The target was SsgB, a sporulation-specific cell division protein from Streptomyces. The site was a patch of beta strands bearing aromatic and aliphatic side chains, along with several arginines and the adjoining loops.

Target sequence: MVNQHPLPEEGVREPSGAIALSVTAHMVMGRTRTVPVTVRFSYDRLEPFTMLLELPRPDGSGSARWSFARDLLQSGLHRASGEGDVRIWPPCRCNDRPDARLFLRDRTGSVLLDVPSQPLREWLVRTWVAVPPGEENQWIDWDVLVGRLLDGR

Starting design, a 63-residue minibinder: SSDGKSEVHLYEDEDGEHILLVYEDEDGNEVLALLDEDGNIVEVTDEADKEKIRAFLKAVRAQ

Predicted structure:
Amino acid sequence: MVNQHPLPEEGVREPSGAIALSVTAHMVMGRTRTVPVTVRFSYDRLEPFTMLLELPRPDGSGSARWSFARDLLQSGLHRASGEGDVRIWPPCRCNDRPDARLFLRDRTGSVLLDVPSQPLREWLVRTWVAVPPGEENQWIDWDVLVGRLLDGR
Amino acid sequence: SSDGKSEVHLYEDEDGEHILLVYEDEDGNEVLALLDEDGNIVEVTDEADKEKIRAFLKAVRAQ
């Protein structure tokens, strides 16, 4: 289930590049109190079922990261979705909340983020243009596969 | 976390169905709240409910 052949994070350049969005979100600190933060969403065609969310740490020591299904984000923009470490609620007109609300948990803690929904929808469209839903399996890493086949023949 | 003044603490029930928030209001008073089905924060005001939640928090923190 958990597949972990992340691309090396240093020294690797991809011709297509990651499809990325940086957006100002708001970390929820109470019913009415929030703190602005810039978050980064990215999608890599070589990991076509997932997406990455990066939240910078306040002390500048790097970023917290969550990897989860692209389909979970799509679902969460329309209805409450997810379990465990990533949960998403859509904008709520009834409470004058125009943002998607994300619950994110890792080993160090949990946060709630309010993220503008329109940039997220537009970003998802960009990822769907690159890898349409239902066609994710077509992104087999042929260089690795072919190398193993040639070596093992 | 380090100080609690600027933070909200989040807890889940056993099924992961509900999220509890614990934070301080502007006067420094502890607020207990839950996320509803739409993801909105609803403050707990009933004292019996607060007592149950405080018992839950005590149990979770005792680890």

Every structure and binding outcome here was predicted by computation, and none was measured.

In the starting model, binder Leu10, Ile19 and Leu35 between them covered target Trp89, Phe103 and Leu112. Binder Asp38, Gly39 and Asn40 supplied hydrogen bonds to target Asn95, Arg97 and Arg101, while binder Val8, Tyr23 and Ile41 lay along the target's Met29 to Arg31 loop. Each trial changed the best design so far, which I call the incumbent.

The first trial, p.Ala48Glu, seemed to leave predicted affinity where it was. Binder position 48 sat in the helix, and neither alanine nor glutamate kept up any contact with the target, so the new charge had no obvious partner there. The starting design remained the incumbent.

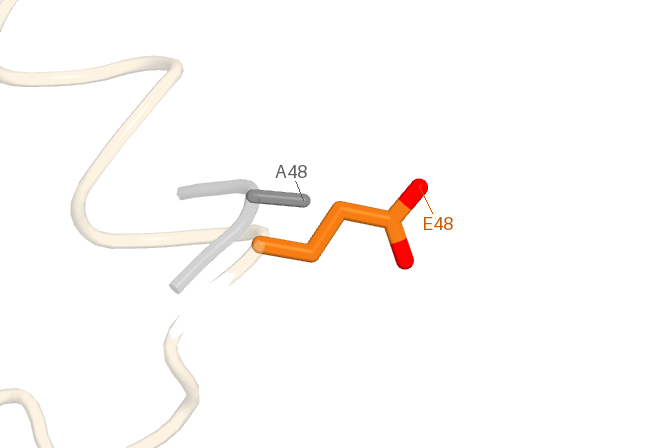
Close-up of p.Ala48Glu, with the old side chain gray and the new one orange; target residues, blue when present, are too distant to appear. Each close-up shows one of several predicted models, with close polar atoms joined by dashes; only those that persist from model to model count as bonds in the text.

Next, p.Gly39Val probably impaired binding severely, going by the prediction, and was dropped. Binder Gly39, in the fourth strand, had hydrogen-bonded through its backbone to target Arg101, whereas the valine variant could not be placed reliably on the target. A plausible inference was that this close backbone approach left no room for a branched side chain.

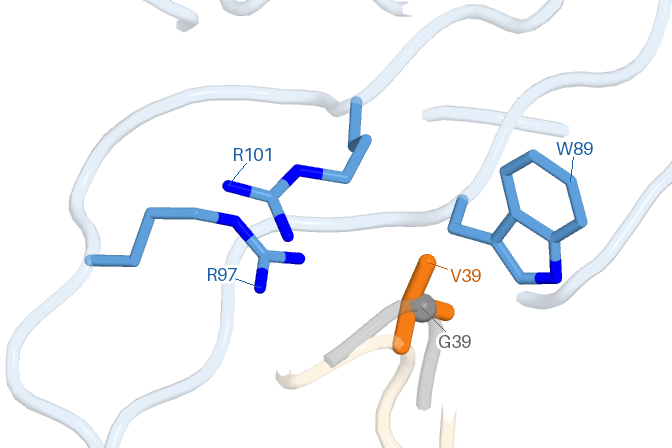
The p.Gly39Val change, with target Trp89, Arg97 and Arg101.

Following p.Leu35Phe, predicted binding was sharply reduced, so leucine stayed. From the binder's third strand, Leu35 had rested against target Trp89 and Leu112. With phenylalanine, the model found no convincing arrangement of the complex. Both side chains are hydrophobic, which suggested that the larger, rigid ring was a poor fit for the space.

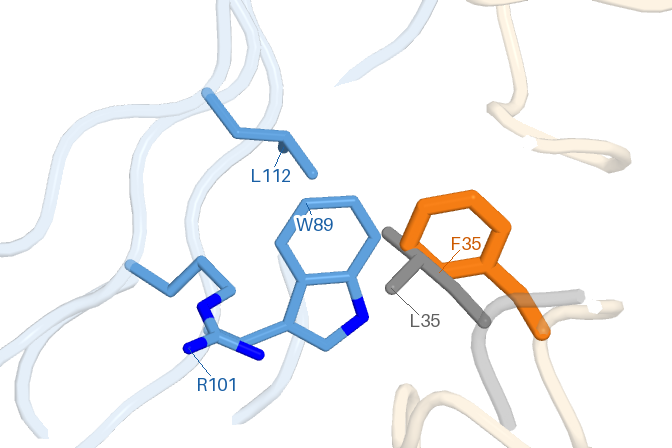
The p.Leu35Phe variant laid onto the earlier design's pose, with target Trp89, Arg101 and Leu112.

Modelled binding by the p.Leu35Ala variant trailed that of the incumbent, and it was discarded. Again the binder's placement was uncertain. Alanine's methyl group presumably could not reach target Trp89 and Leu112 as leucine had, so too little bulk appeared costly here as well as too much.

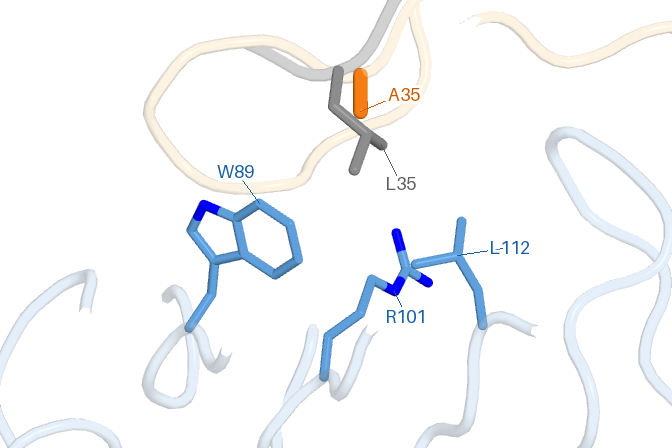
The p.Leu35Ala change, with target Trp89, Arg101 and Leu112.

The p.Asn40His variant was predicted to bind less tightly than the incumbent and was not kept. Binder Asn40, in the fourth strand, had hydrogen-bonded to target Asn95 and Arg97. Histidine still lay against Asn95 and also touched target Cys92, but made neither bond. The ring's surface contact apparently could not replace a well-positioned amide.

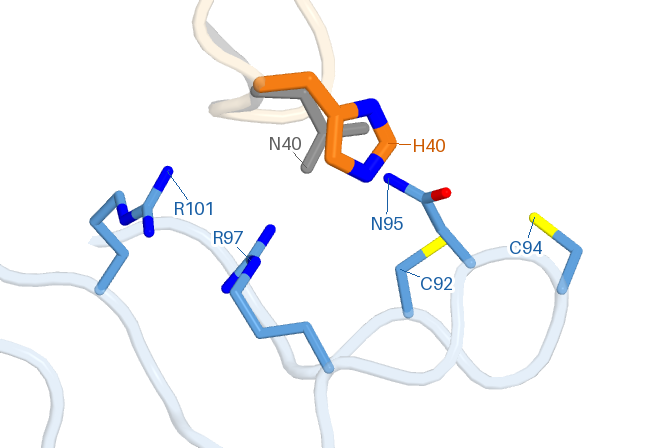
The p.Asn40His change, with target Cys92, Cys94, Asn95, Arg97 and Arg101.

With p.Gly39Met in the binder, computed binding went down, and glycine was retained. No dependable complex emerged to show what became of the backbone bond to target Arg101. Methionine is flexible and unbranched, so valine's branching was unlikely to have been the whole problem at this position.

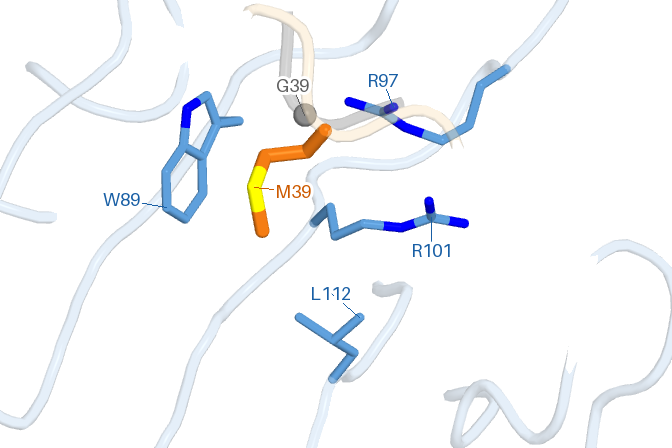
The p.Gly39Met change, with target Trp89, Arg97, Arg101 and Leu112.

It appeared that p.Gly39Asn left predicted affinity far lower, and it too was rejected. Glycine's bond to target Arg101 again gave way to an unsettled model. Asparagine is polar and often tolerates backbone angles typical of glycine, so the simplest reading of all three replacements was a lack of room for a side chain.

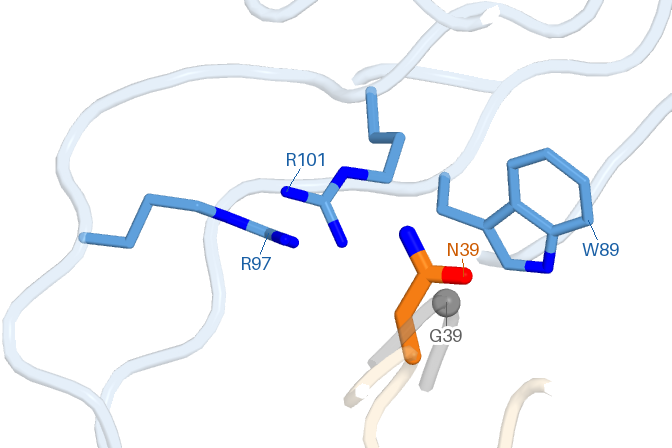
The p.Gly39Asn change, with target Trp89, Arg97 and Arg101.

According to the model, p.Ala59Glu probably improved binding, and this variant became the incumbent. Position 59 lay in the binder's helix and had no persistent target contact before or after. Extra negative charge might have suited an arginine-rich site, but glutamate at binder position 48 had brought no such benefit, and the contacts did not explain the gain.

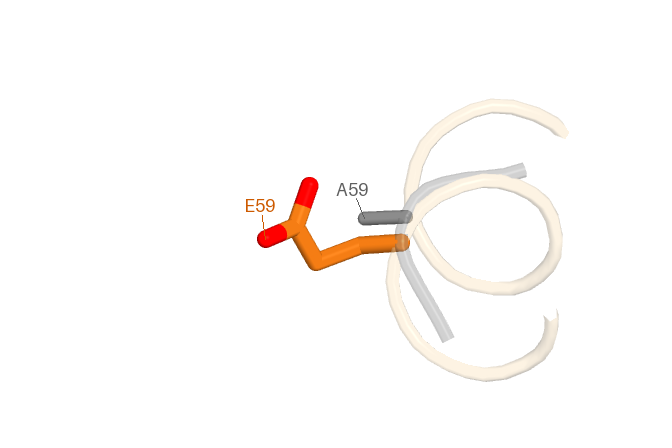
The p.Ala59Glu change, with no target residue near enough to draw.

After p.Tyr23Phe, predicted binding was essentially unaltered, and tyrosine stayed. In the binder's second strand, Tyr23 had leaned on target Gly30, and phenylalanine reached both Gly30 and Arg31. Meanwhile, binder Ile41 and Glu43 lost their packing against target Arg31, and binder Ser6 lost a hydrogen bond to target Arg33. The hydroxyl looked dispensable, though gains and losses may have cancelled.

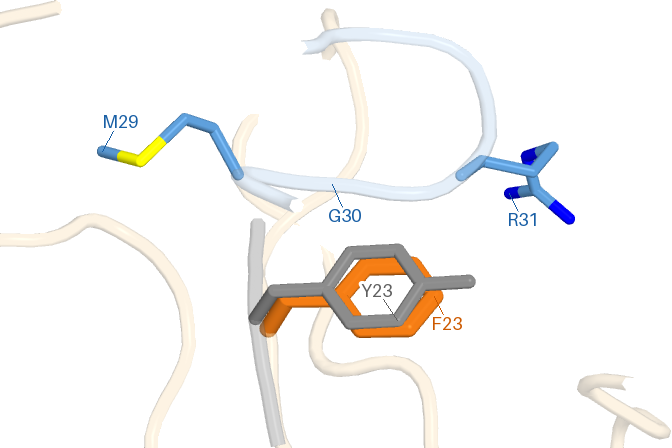
The p.Tyr23Phe change, with target Met29, Gly30 and Arg31.

Computed binding by the p.Leu10Ala variant fell short of the incumbent's, so it was set aside. Leu10, in the binder's first strand, had spanned target Phe103, Ser110, Val111 and Leu112. Alanine reached only Phe103, and the loss likely came from leaving part of this largely hydrophobic surface uncovered.

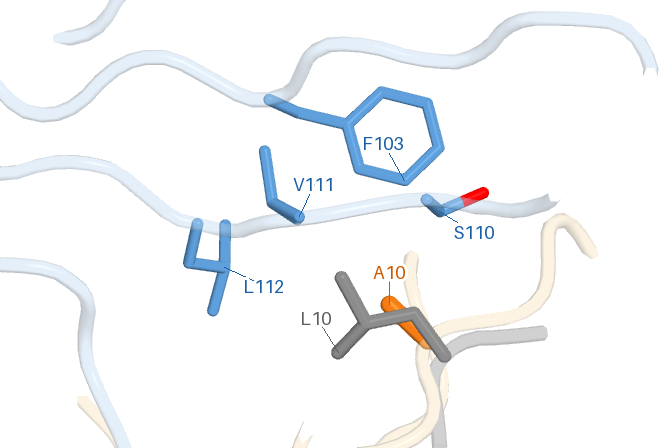
The p.Leu10Ala change, with target Phe103, Ser110, Val111 and Leu112.

The p.Leu35Met variant was predicted to bind about as tightly as the incumbent and did not replace it. Methionine preserved leucine's contacts with target Trp89 and Leu112. Set beside the alanine and phenylalanine results, this suggested that binder position 35 needed a medium-sized hydrophobic side chain, with some latitude in shape.

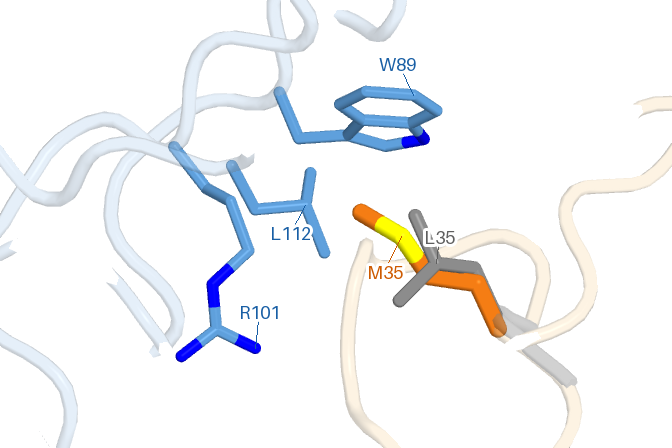
The p.Leu35Met change, with target Trp89, Arg101 and Leu112.

When p.Asp38Met was made, predicted binding went up, and the change joined p.Ala59Glu in the incumbent. In this binder loop, both residues touched target Cys92 and made a backbone hydrogen bond to target Arg97. Elsewhere, the bond from binder Ser6 to target Arg33 disappeared. These contacts gave no clear reason for the gain, although an uncharged side chain may have been easier to shield from water than a carboxylate.

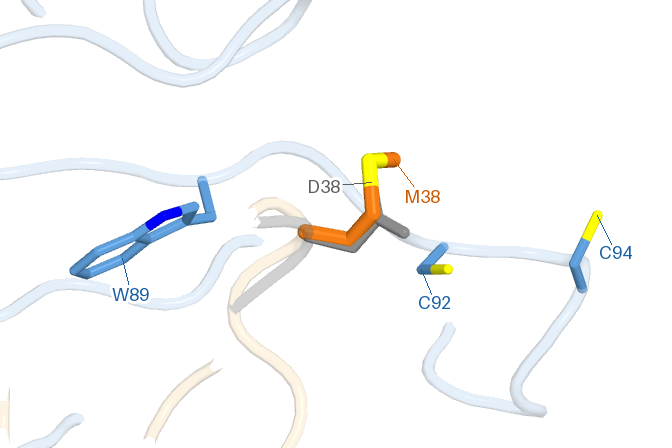
The p.Asp38Met change, with target Trp89, Cys92 and Cys94.

The change p.Gly16His seemed to leave modelled affinity where it was and was not carried forward. Both residues hydrogen-bonded to target Arg87 through the backbone of a binder loop. Unlike binder Gly39, this glycine apparently had room for a side chain, though histidine added no lasting contact.

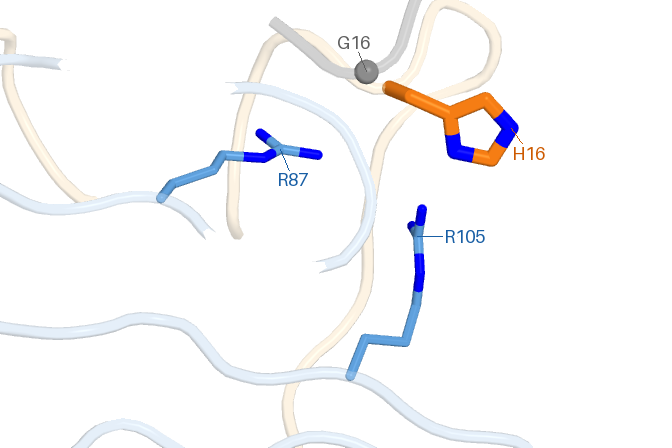
The p.Gly16His change, with target Arg87 and Arg105.

By the prediction, p.Gly4Leu probably improved binding a great deal, and it entered the incumbent. Neither residue at this binder loop position held a contact with the target, but the binder shifted on the site. Binder Val8 left target Met29 and gained Phe103 and Ser110, both of which binder Leu10 gave up, while binder Ser6 settled against Met29. The benefit may have come from this reseating of the first strand, though the contacts did not reveal how leucine brought it about.

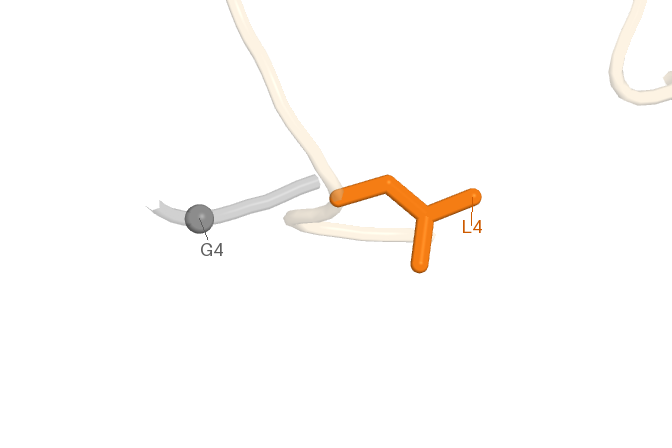
The p.Gly4Leu change, with the old binder laid onto the new pose and no target residue near enough to draw.

Following p.Ile19Met, computed binding was reduced, and isoleucine stayed. From the binder's second strand, Ile19 had bridged target Trp89, Phe103 and Leu112. Methionine kept the aromatic contacts but lost Leu112, and new contacts from binder Leu10 to target Arg87 and Phe103 did not make up the difference. Isoleucine's compact, branched shape, which also favors strands, seemed the closer fit.

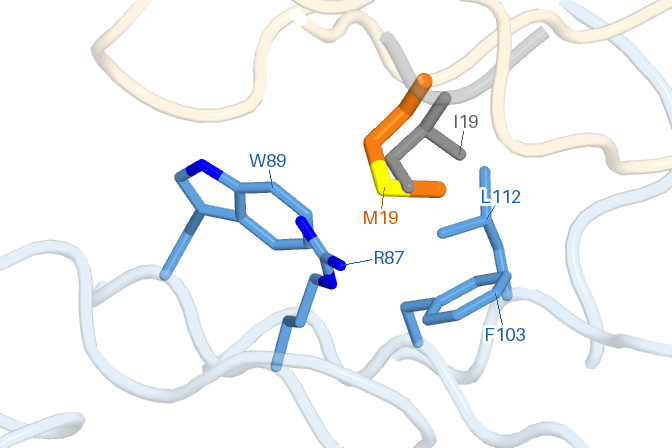
The p.Ile19Met change, with target Arg87, Trp89, Phe103 and Leu112.

Predicted binding by the p.Leu21Val variant resembled that of the incumbent, which held its place. Leu21, in the binder's second strand, had lain against target Gly30, whereas valine only grazed target Leu112. Binder Ile41 also lost its contact with target Arg101. Neither lost contact appeared to carry much weight.

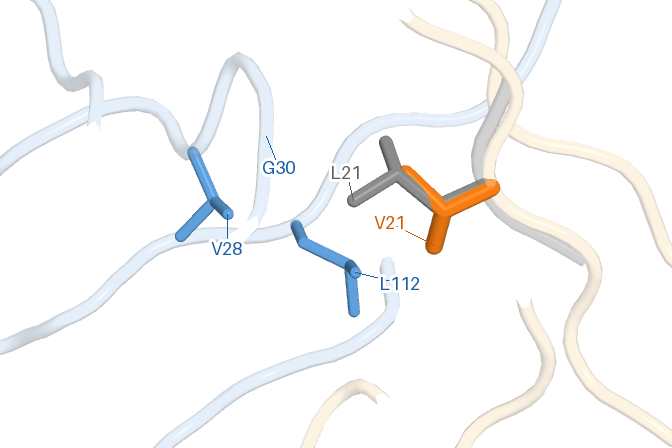
The p.Leu21Val change, with target Val28, Gly30 and Leu112.

The p.Ile41Val variant bound about as tightly as the incumbent in the model and was not adopted. In the binder's fourth strand, Ile41 had touched target Arg31 and Arg101. Valine, one carbon smaller but similarly branched, retained only Arg31. As in the previous trial, this side chain's contact with Arg101 looked expendable.

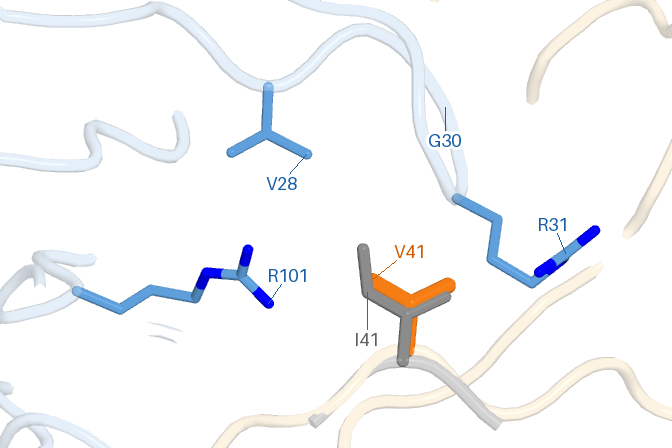
The p.Ile41Val change, with target Val28, Gly30, Arg31 and Arg101.

With p.Met38Thr, predicted binding stayed put, and methionine remained. Threonine kept the backbone bond to target Arg97 but lost methionine's contacts with target Cys92 and Cys94, while binder Glu43 gained a salt bridge to target Arg31. That bridge may have compensated, or the earlier gain at position 38 may have owed more to removing aspartate than to adding methionine.

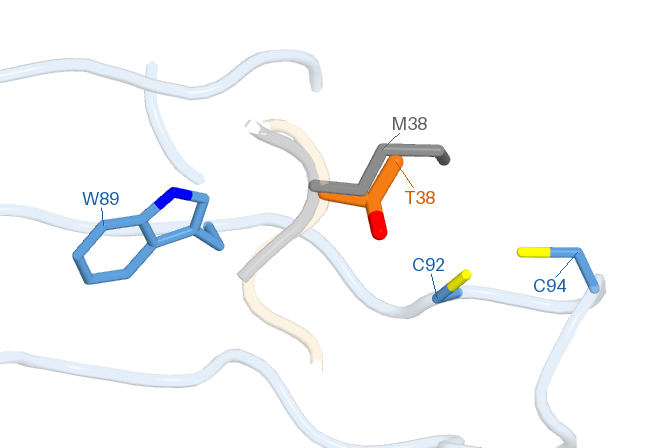
The p.Met38Thr change, with target Trp89, Cys92 and Cys94.

It appeared that p.Ser6Leu left predicted affinity lower, so serine was kept. Either residue in this binder loop touched target Met29, and the differences lay elsewhere. Binder Val8 lost target Val111 and Leu112, and binder Ile19 also lost Leu112, although binder Leu10 and Leu21 gained target Phe103 and Leu112, respectively. The bulkier residue may have nudged the strands into a poorer fit.

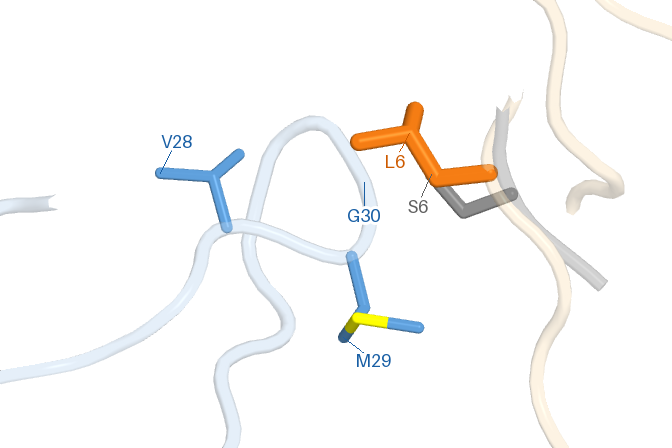
The p.Ser6Leu change, with target Val28, Met29 and Gly30.

The best design overall was p.Gly4Leu/p.Asp38Met/p.Ala59Glu. It was predicted to bind far better than the starting design, and its interface was modelled with confidence.

Final sequence: SSDLKSEVHLYEDEDGEHILLVYEDEDGNEVLALLDEMGNIVEVTDEADKEKIRAFLKEVRAQ

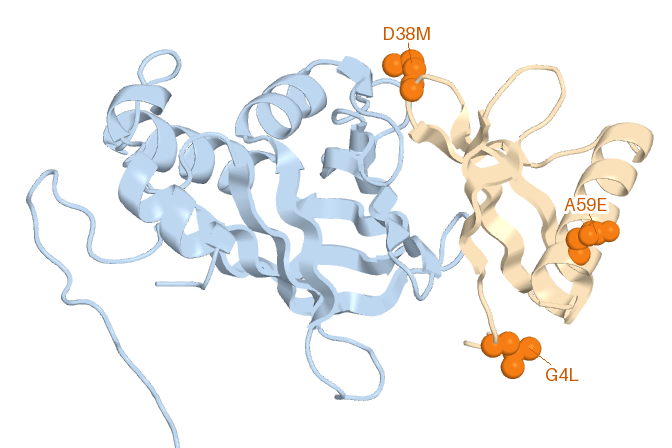
The whole final complex, with the target pale blue, the binder pale orange and the side chains that differ from the start as orange spheres.

Taken together, the predictions favored a binder that covered target Trp89, Phe103 and Leu112 with well-fitted, medium-sized hydrophobic side chains. That meant isoleucine over methionine at binder position 19, and leucine or methionine at 35. The first strand also contributed a hydrophobic residue across target Phe103 and Ser110 to Leu112, a role filled by binder Leu10 before the shift and Val8 afterward.

Beside that patch, the models favored binder Gly39 for its close backbone approach to target Arg101, binder Asn40 for hydrogen bonds to target Asn95 and Arg97, and an uncharged methionine or threonine at binder position 38. They also preferred leucine at binder position 4 and glutamate at 59, although neither made steady contact with the target. Binder positions 21, 23 and 41, along the target's Gly30 and Arg31, tolerated conservative changes.

The binder changes to avoid, on these predictions, were adding a side chain at 39, trading the amide at 40 for histidine, trimming a central leucine to alanine, and adding bulk with phenylalanine at 35 or leucine at 6.